User: The target is a universal stress protein from Shewanella: MNYKHILLSVALNKDSEKILRKAAQIAKQNNAQLSLIHVDLDIPHTYEGMLGIEFQERDQALRQESIAAMNQLANSQEYEIKEHIFHSGYVDDEIIDSVEKYHIDLLIMGHHKSSFIRQMLLSPSEPVLRNMPCDLMFIKLDDEE

The starting minibinder is: MDYDELEDLIRFARRHVRYSPTREVVIVDEDGRSLARVRRSEDGEDIEVTPGPPDGEPQAFTVEEVLDFLRR

Predicted complex (target, then binder):
Amino acid sequence: MNYKHILLSVALNKDSEKILRKAAQIAKQNNAQLSLIHVDLDIPHTYEGMLGIEFQERDQALRQESIAAMNQLANSQEYEIKEHIFHSGYVDDEIIDSVEKYHIDLLIMGHHKSSFIRQMLLSPSEPVLRNMPCDLMFIKLDDEE
Amino acid sequence: MDYDELEDLIRFARRHVRYSPTREVVIVDEDGRSLARVRRSEDGEDIEVTPGPPDGEPQAFTVEEVLDFLRR
């Protein structure tokens, strides 16, 4: 296969650096661009109707932590990361939109029991990924710590 | 090896390739070794699951064999 632009979806956990190293190796083998995406659940949607400055300040702090973690992760690799994509929303919608916007031809995701992919397997809404805008690769993770 | 998680990934991959006849899903381990490839067969009638390395002999499952996994 001769991929040109690979997108890695990361959960920003202890396994993310290992998965990124593998994605960078694959991108190098294909002479492909590599981009990262992280999608947080939309906290305003999760807490819709909540009142109070404390919730808004905590939500913004958590978002800043996630953005900083993604940038630190991207900077851990010598292989250039073309796009650092951070979104809040529904994971499948944001991934599909990014695949189309950036012309991604391979999407890489990690999988273990607590991953968002397992949640999609159990969800009736998984049909969004059913129309696969590109090839998929799943990295099976054996442990969760 | 956790075969339950591999089975879950194969069921997920099968659902996605069902509607995307030119696409494939590859499942790899943490070392990048191919565990399975899932794609629609060239005639479009079946779902093909090929275990192991890319150079290995393919073993195809019929659509009905894959559907049996969904009923469990």

All structures and binding outcomes here are predictions and may be mistaken. What does R23F/G32K/L35A do to the binder?

Reply: Binder Arg23 touches target Met132, Pro133 and Cys134, Leu35 rests on target Lys140, and Gly32 has no steady partner. The modelled interface deteriorates sharply, leaving no reliable pose. Lost loop contacts or packing may be responsible.

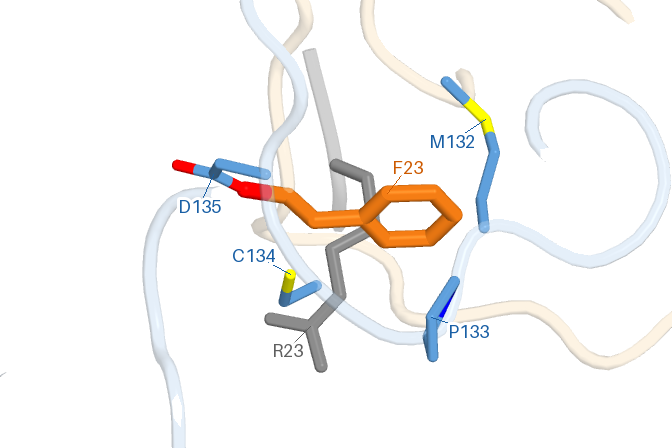
R23F by target Met132 to Asp135, with the old side chain gray, the new orange and the target blue. Here and below, any dashes link polar atoms that lie close in one sampled model; some don't hold up in repeat predictions, and the text doesn't count them.

User: What about F12K?

Reply: Binder Phe12, in the first helix, lies against target Leu121 and Phe138. The modelled interface improves, making this the best design so far. The lysine finds no steady partner, but binder Thr22 gains hydrogen bonds to the target backbone at Met132 and Cys134, so the benefit may be indirect.

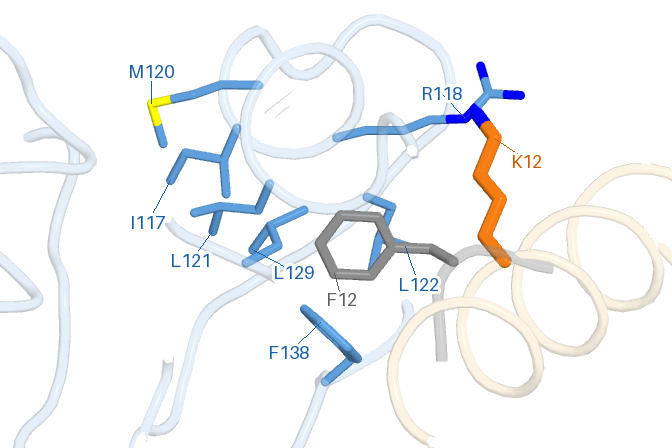
F12K near target Arg118, Leu121 and Phe138.

User: And adding D8S/E24W/V26A?

Reply: Binder Asp8 has no steady contact, while Glu24 and Val26 pair their backbones with the target strand at Leu136 and Phe138. This step brings a large deterioration, with no dependable placement. Bulky tryptophan or alanine, a poor strand former, might disrupt the pairing.

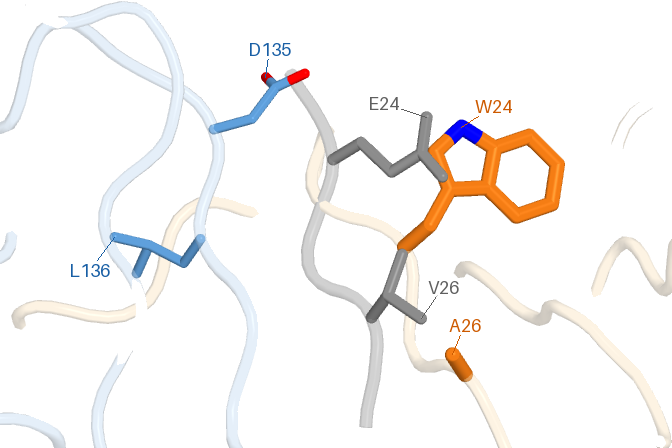
V26A and E24W overlaid on the earlier pose, by target Asp135 and Leu136.

User: How does V25M/V26N/D31E fare?

Reply: The binder's valines meet target Leu136 and Phe138, and its Asp31 grazes target Lys22. The modelled interface deteriorates badly. No clear pose emerges, perhaps because the branched valines help keep the strand extended.

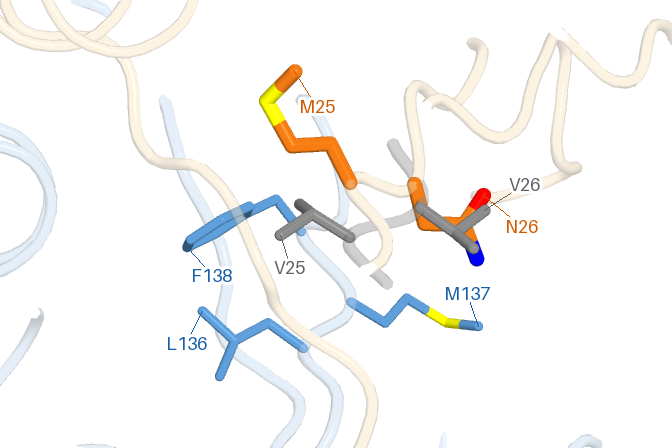
V26N and V25M overlaid on the earlier pose, by target Leu136 to Phe138.

User: What happens with E5D/R15E/E24L?

Reply: Binder Glu5 contacts target His112, Lys113 and Lys140, Arg15 is unengaged, and Glu24 sits beside the target's similarly charged Asp135. The modelled interface improves, and these swaps carry forward with F12K. Asp5 keeps a salt bridge to target Lys140, adds one to Arg118 and hydrogen-bonds to His111, while Leu24 rests against target Asp135. Better charge pairing and less repulsion could both contribute.

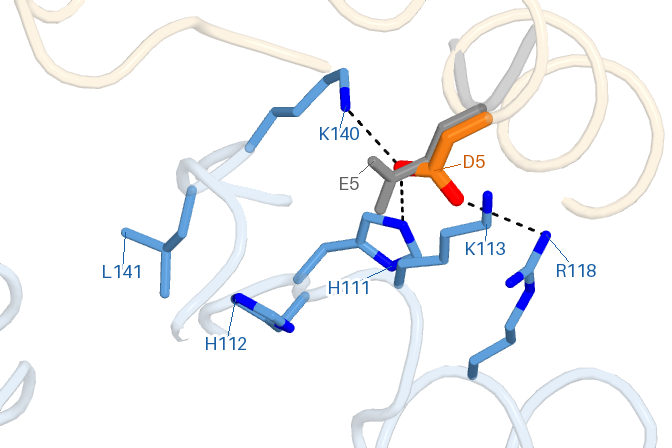
E5D among target His111, Lys113, Arg118 and Lys140.

User: What does H16L do?

Reply: Binder His16 touches target Leu129, Met132 and Leu136. The modelled interface holds level, so the swap is dropped. Leucine meets target Val128, Leu129 and Phe138, apparently an even trade of nonpolar contacts.

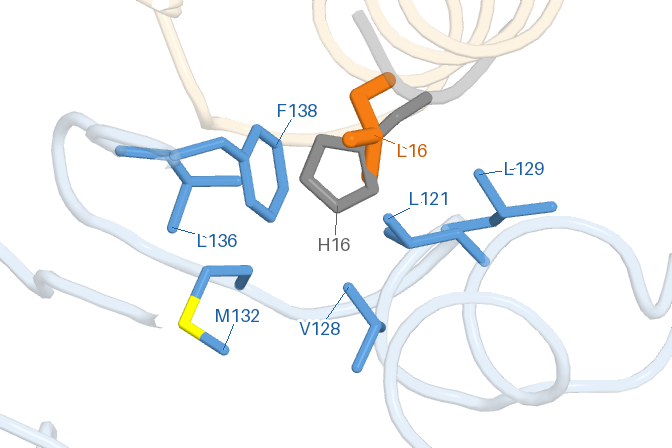
H16L near target Val128, Leu129 and Phe138.

User: And K12F/H16L/P21R?

Reply: Binder Lys12 now touches target Leu122 near Arg118, His16 has its nonpolar patch, and Pro21 meets target Asn131 and Met132. The result is essentially unchanged, and nothing is kept. Phe12 reaches target Leu121, Pro124 and Phe138, Leu16 retains histidine's partners, and Arg21 bonds backbones with target Met132. These contacts don't explain the lack of gain.

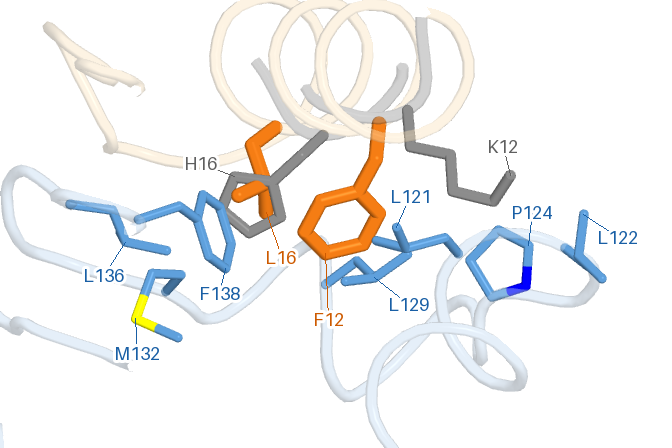
H16L and K12F near target Leu121, Leu129 and Phe138.

User: How about K12F/Y19L/P21G?

Reply: Binder Lys12 and Pro21 start as just described, and Tyr19 brushes target Arg130. Again the modelled interface is about the same, and the best design so far stands. Phe12 meets target Phe138, Leu19 still only brushes the target, and Gly21 loses proline's packing, so gains and losses may cancel.

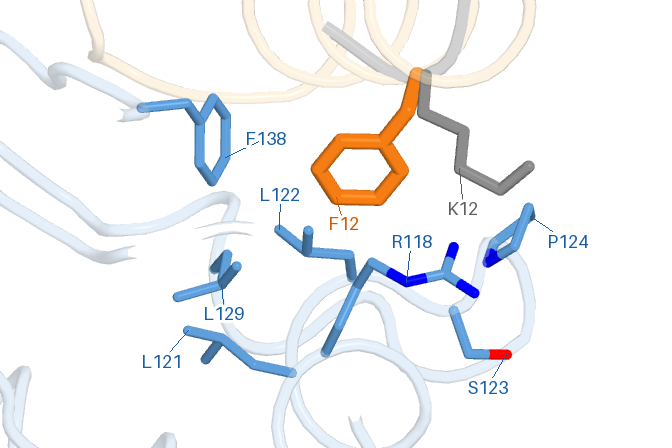
K12F near target Arg118, Leu122 and Phe138.

User: What comes of V25I?

Reply: Binder Val25 sits against target Leu136 and Phe138. The swap makes no real difference, so valine stays. Isoleucine has the same partners, suggesting its extra carbon fits but adds little.

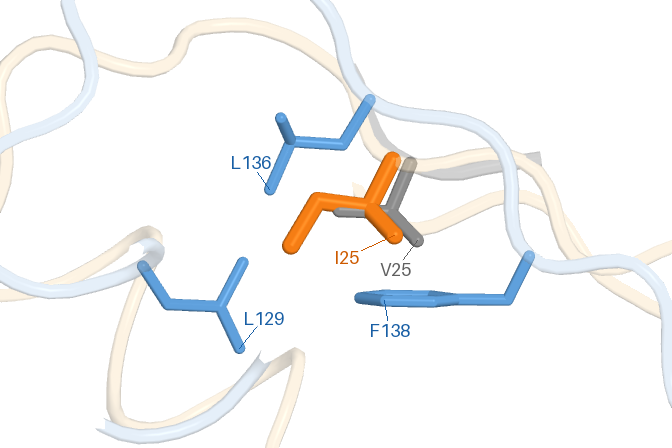
V25I by target Leu129, Leu136 and Phe138.

User: And M1Y/D5E/D8E?

Reply: Binder Met1 touches target Lys140, Asp5 bridges target Arg118 and Lys140, and Asp8 also pairs with that arginine. The modelled interface deteriorates. Tyr1 and Glu8 have no steady partners, and Glu5 loses target His111 and Arg118. The shorter acids probably fit this basic patch better.

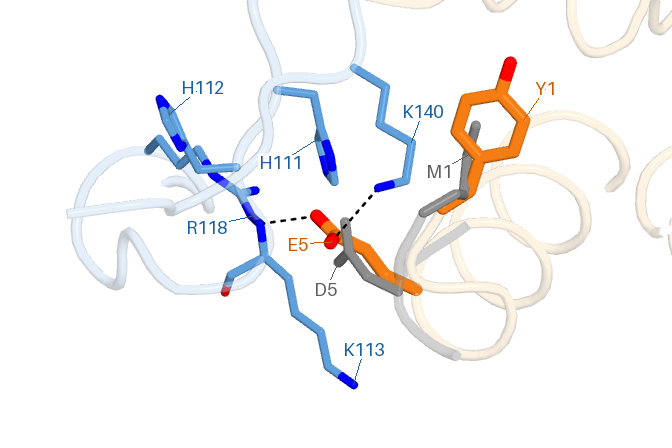
D5E and M1Y near target His111, Arg118 and Lys140.

User: What about D8S/L9S/S20E?

Reply: Binder Asp8 pairs with target Arg118, Leu9 nestles against target His111 and Phe138, and Ser20 touches target Arg130. A severe deterioration follows, without a trustworthy pose. Losing leucine's packing is one plausible cause among several.

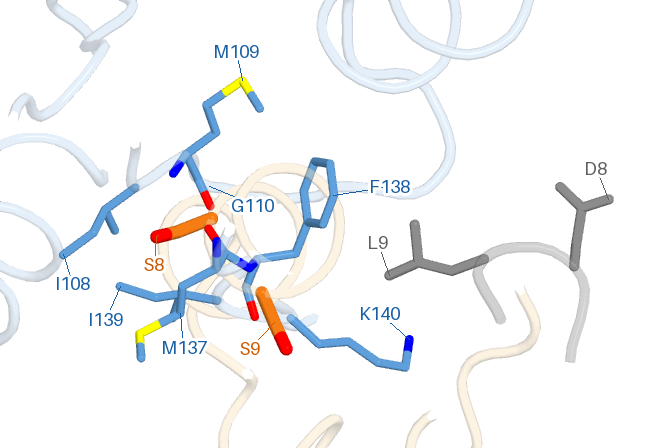
L9S and D8S overlaid on the earlier pose, near target Gly110 and Phe138.

User: How does T22L do?

Reply: Binder Thr22 hydrogen-bonds to the target backbone at Met132 and Cys134. With this swap, the modelled interface deteriorates. Leucine only skims target Asp135, and binder Pro21 loses its packing, suggesting that threonine's small, hydroxyl-bearing side chain secures the loop.

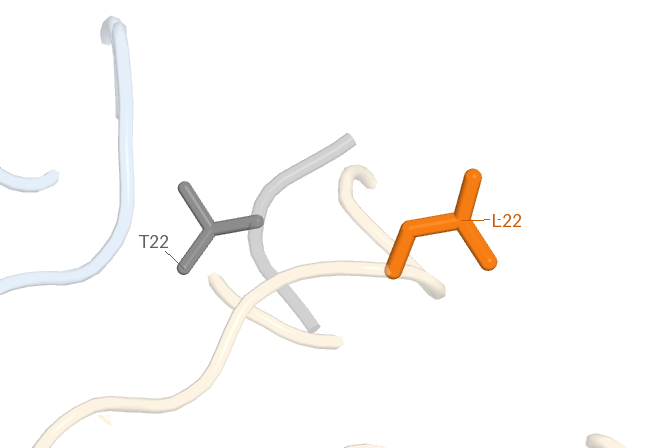
T22L, with the old binder laid onto the new pose.

User: And D5L/L24F/D31E?

Reply: Binder Asp5 engages the basic patch, Leu24 lies on target Asp135, and Asp31 grazes target Lys22. The modelled interface deteriorates greatly. Leu5 still touches the patch, Phe24 adds contact with the target's Met1, and Glu31 remains peripheral. The lost salt bridges at position 5 seem the likeliest cause, though this step cannot isolate them.

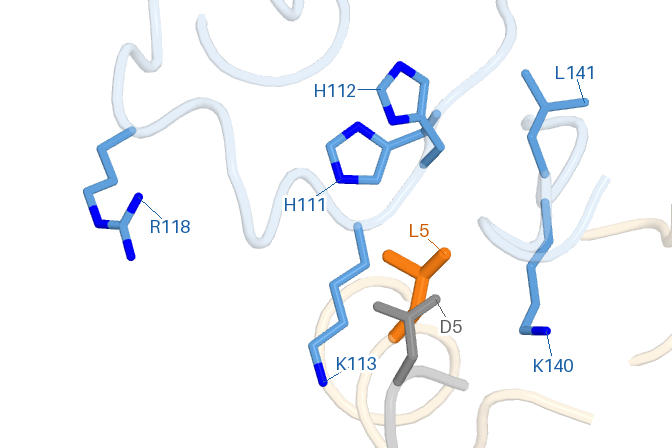
D5L among target His111, Lys113, Arg118 and Lys140.

User: What does T22F/R23N/D31W give?

Reply: Binder Thr22 holds the target's loop backbone, while Arg23 and Asp31 make only glancing contact. Here the modelled interface deteriorates. Asn23 takes over hydrogen bonds to target Met132 and Cys134, but both aromatics hardly engage and binder Pro21 loses its packing. As with T22L, bulk at position 22 may displace the loop.

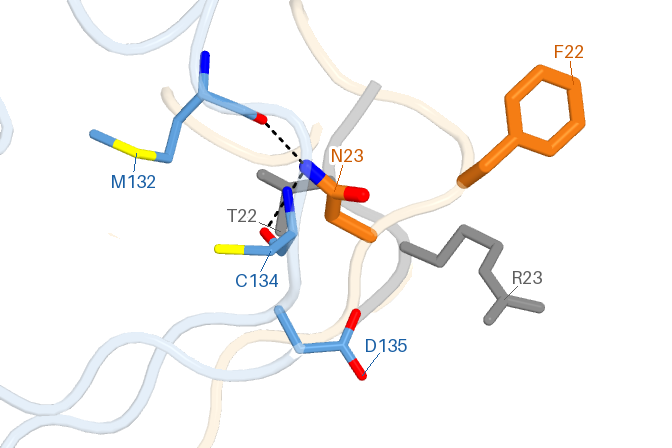
T22F and R23N by target Met132, Cys134 and Asp135, with the old binder laid onto the new pose.

User: And S20D?

Reply: Binder Ser20 rests against target Arg130. The swap makes the modelled interface deteriorate. Despite its opposite charge, aspartate forms no steady contact, and binder Pro21 leaves target Asn131 and Met132, which suggests a shifted loop.

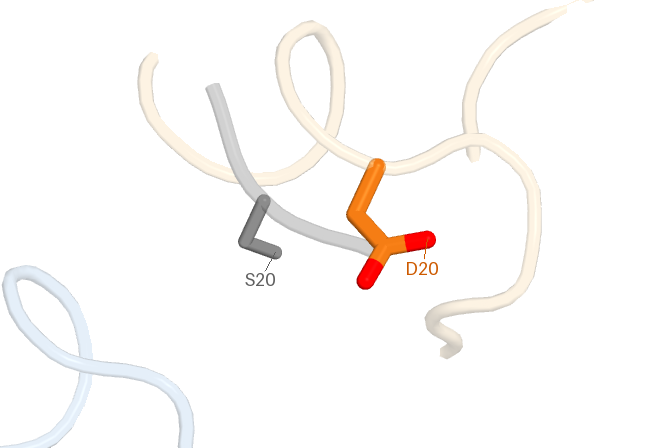
S20D, with the old binder laid onto the new pose.

User: What happens with L6E?

Reply: Binder Leu6 leans on target Lys140. The deterioration is large, and no convincing pose remains. Glutamate could in principle pair with lysine, but leucine's nonpolar packing probably matters more, perhaps within the binder too.

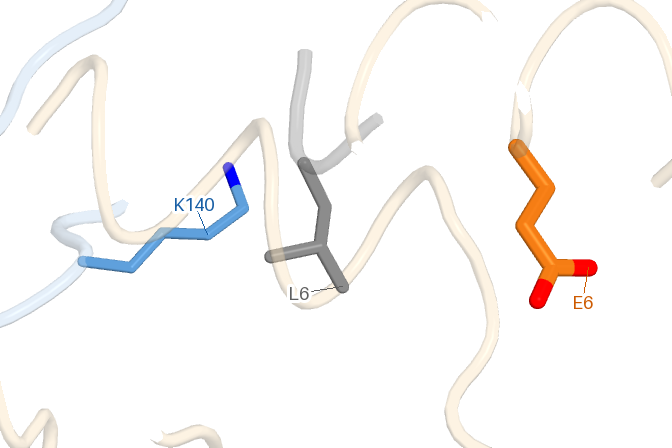
L6E overlaid on the earlier pose, by target Lys140.

User: How about D4E/V28L/G56A?

Reply: Binder Asp4 and Gly56 lack steady contacts, while Val28 touches target Met137 and Ile139 and bonds backbones with Phe138 and Lys140. The modelled interface improves, giving a new best design so far. Leu28 keeps the same partners and may fill the space better, although Glu4 and Ala56, still unengaged, could help indirectly.

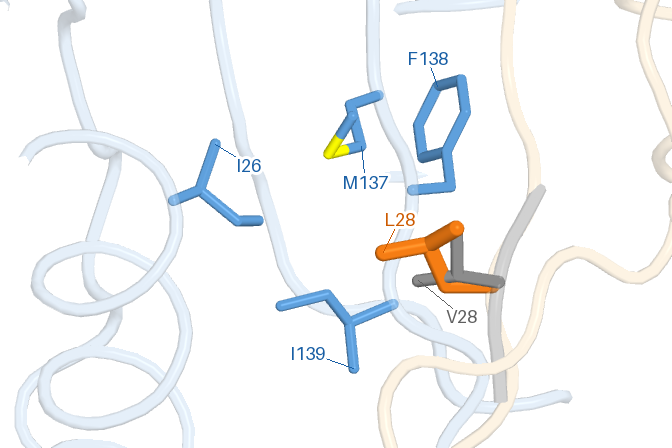
V28L by target Ile26, Met137 and Ile139.

User: And L9R/K12L/L24Y?

Reply: Binder Leu9 meets target His111 and Phe138, Lys12 touches target Leu122, and Leu24 lies on target Asp135. The modelled interface deteriorates steeply, with no reliable placement. A charge replacing nonpolar Leu9 is a plausible cause, though the other swaps may contribute.

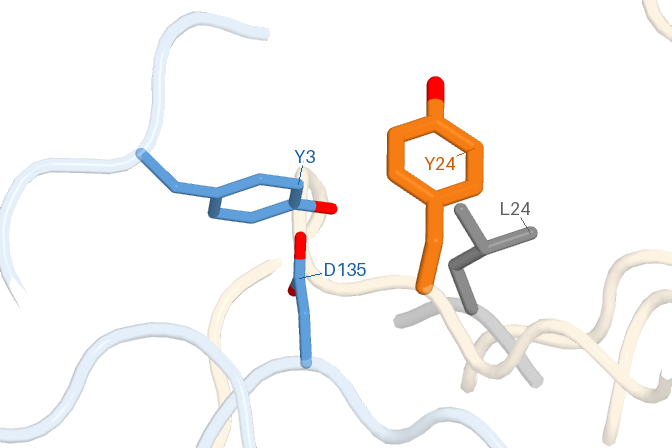
L24Y near target Tyr3 and Asp135.

User: Which design comes out best, and what does this target want?

Reply: The best carries D4E/E5D/F12K/R15E/E24L/V28L/G56A, and its confidently modelled interface is far better than the starting one: MDYEDLEDLIRKAREHVRYSPTRLVVILDEDGRSLARVRRSEDGEDIEVTPGPPDAEPQAFTVEEVLDFLRR

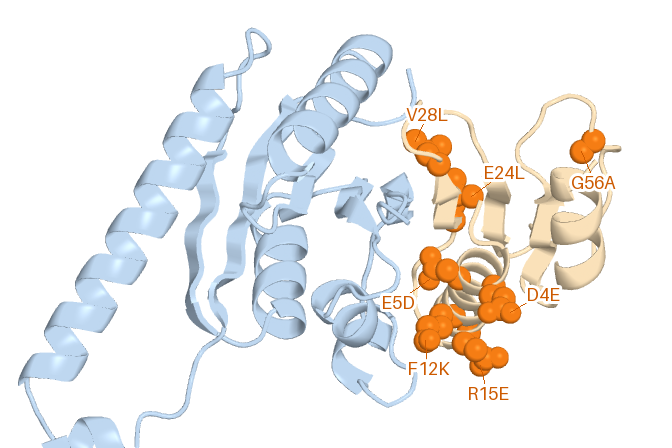
The final complex, with the target pale blue, the binder pale orange and changed side chains as orange spheres.

The predictions favor a binder strand whose positions 24, 26 and 28 pair backbones with target Leu136, Phe138 and Lys140. Aliphatic side chains suit it: leucine at 24 and 28, valine or isoleucine at 25, and valine at 26. Just beyond, binder Glu30 forms a salt bridge with target Lys18, though no step tests it.

On the binder's helix, they favor short acids at 5 and 8 facing the basic patch around target Arg118, and leucines at 6 and 9 against target Lys140 and Phe138. Positions 12 and 16 are more tolerant. In the binder's loop, Ser20 and Thr22 appear to preserve the fit along target Arg130 to Cys134.

The predictions argue against an acid at 6 or 20 and bulky nonpolar residues at 22. Less certainly, because the swaps come in groups, they also disfavor polar residues at 9, aromatics at 24, and removing the acid at 5 or the valine at 26.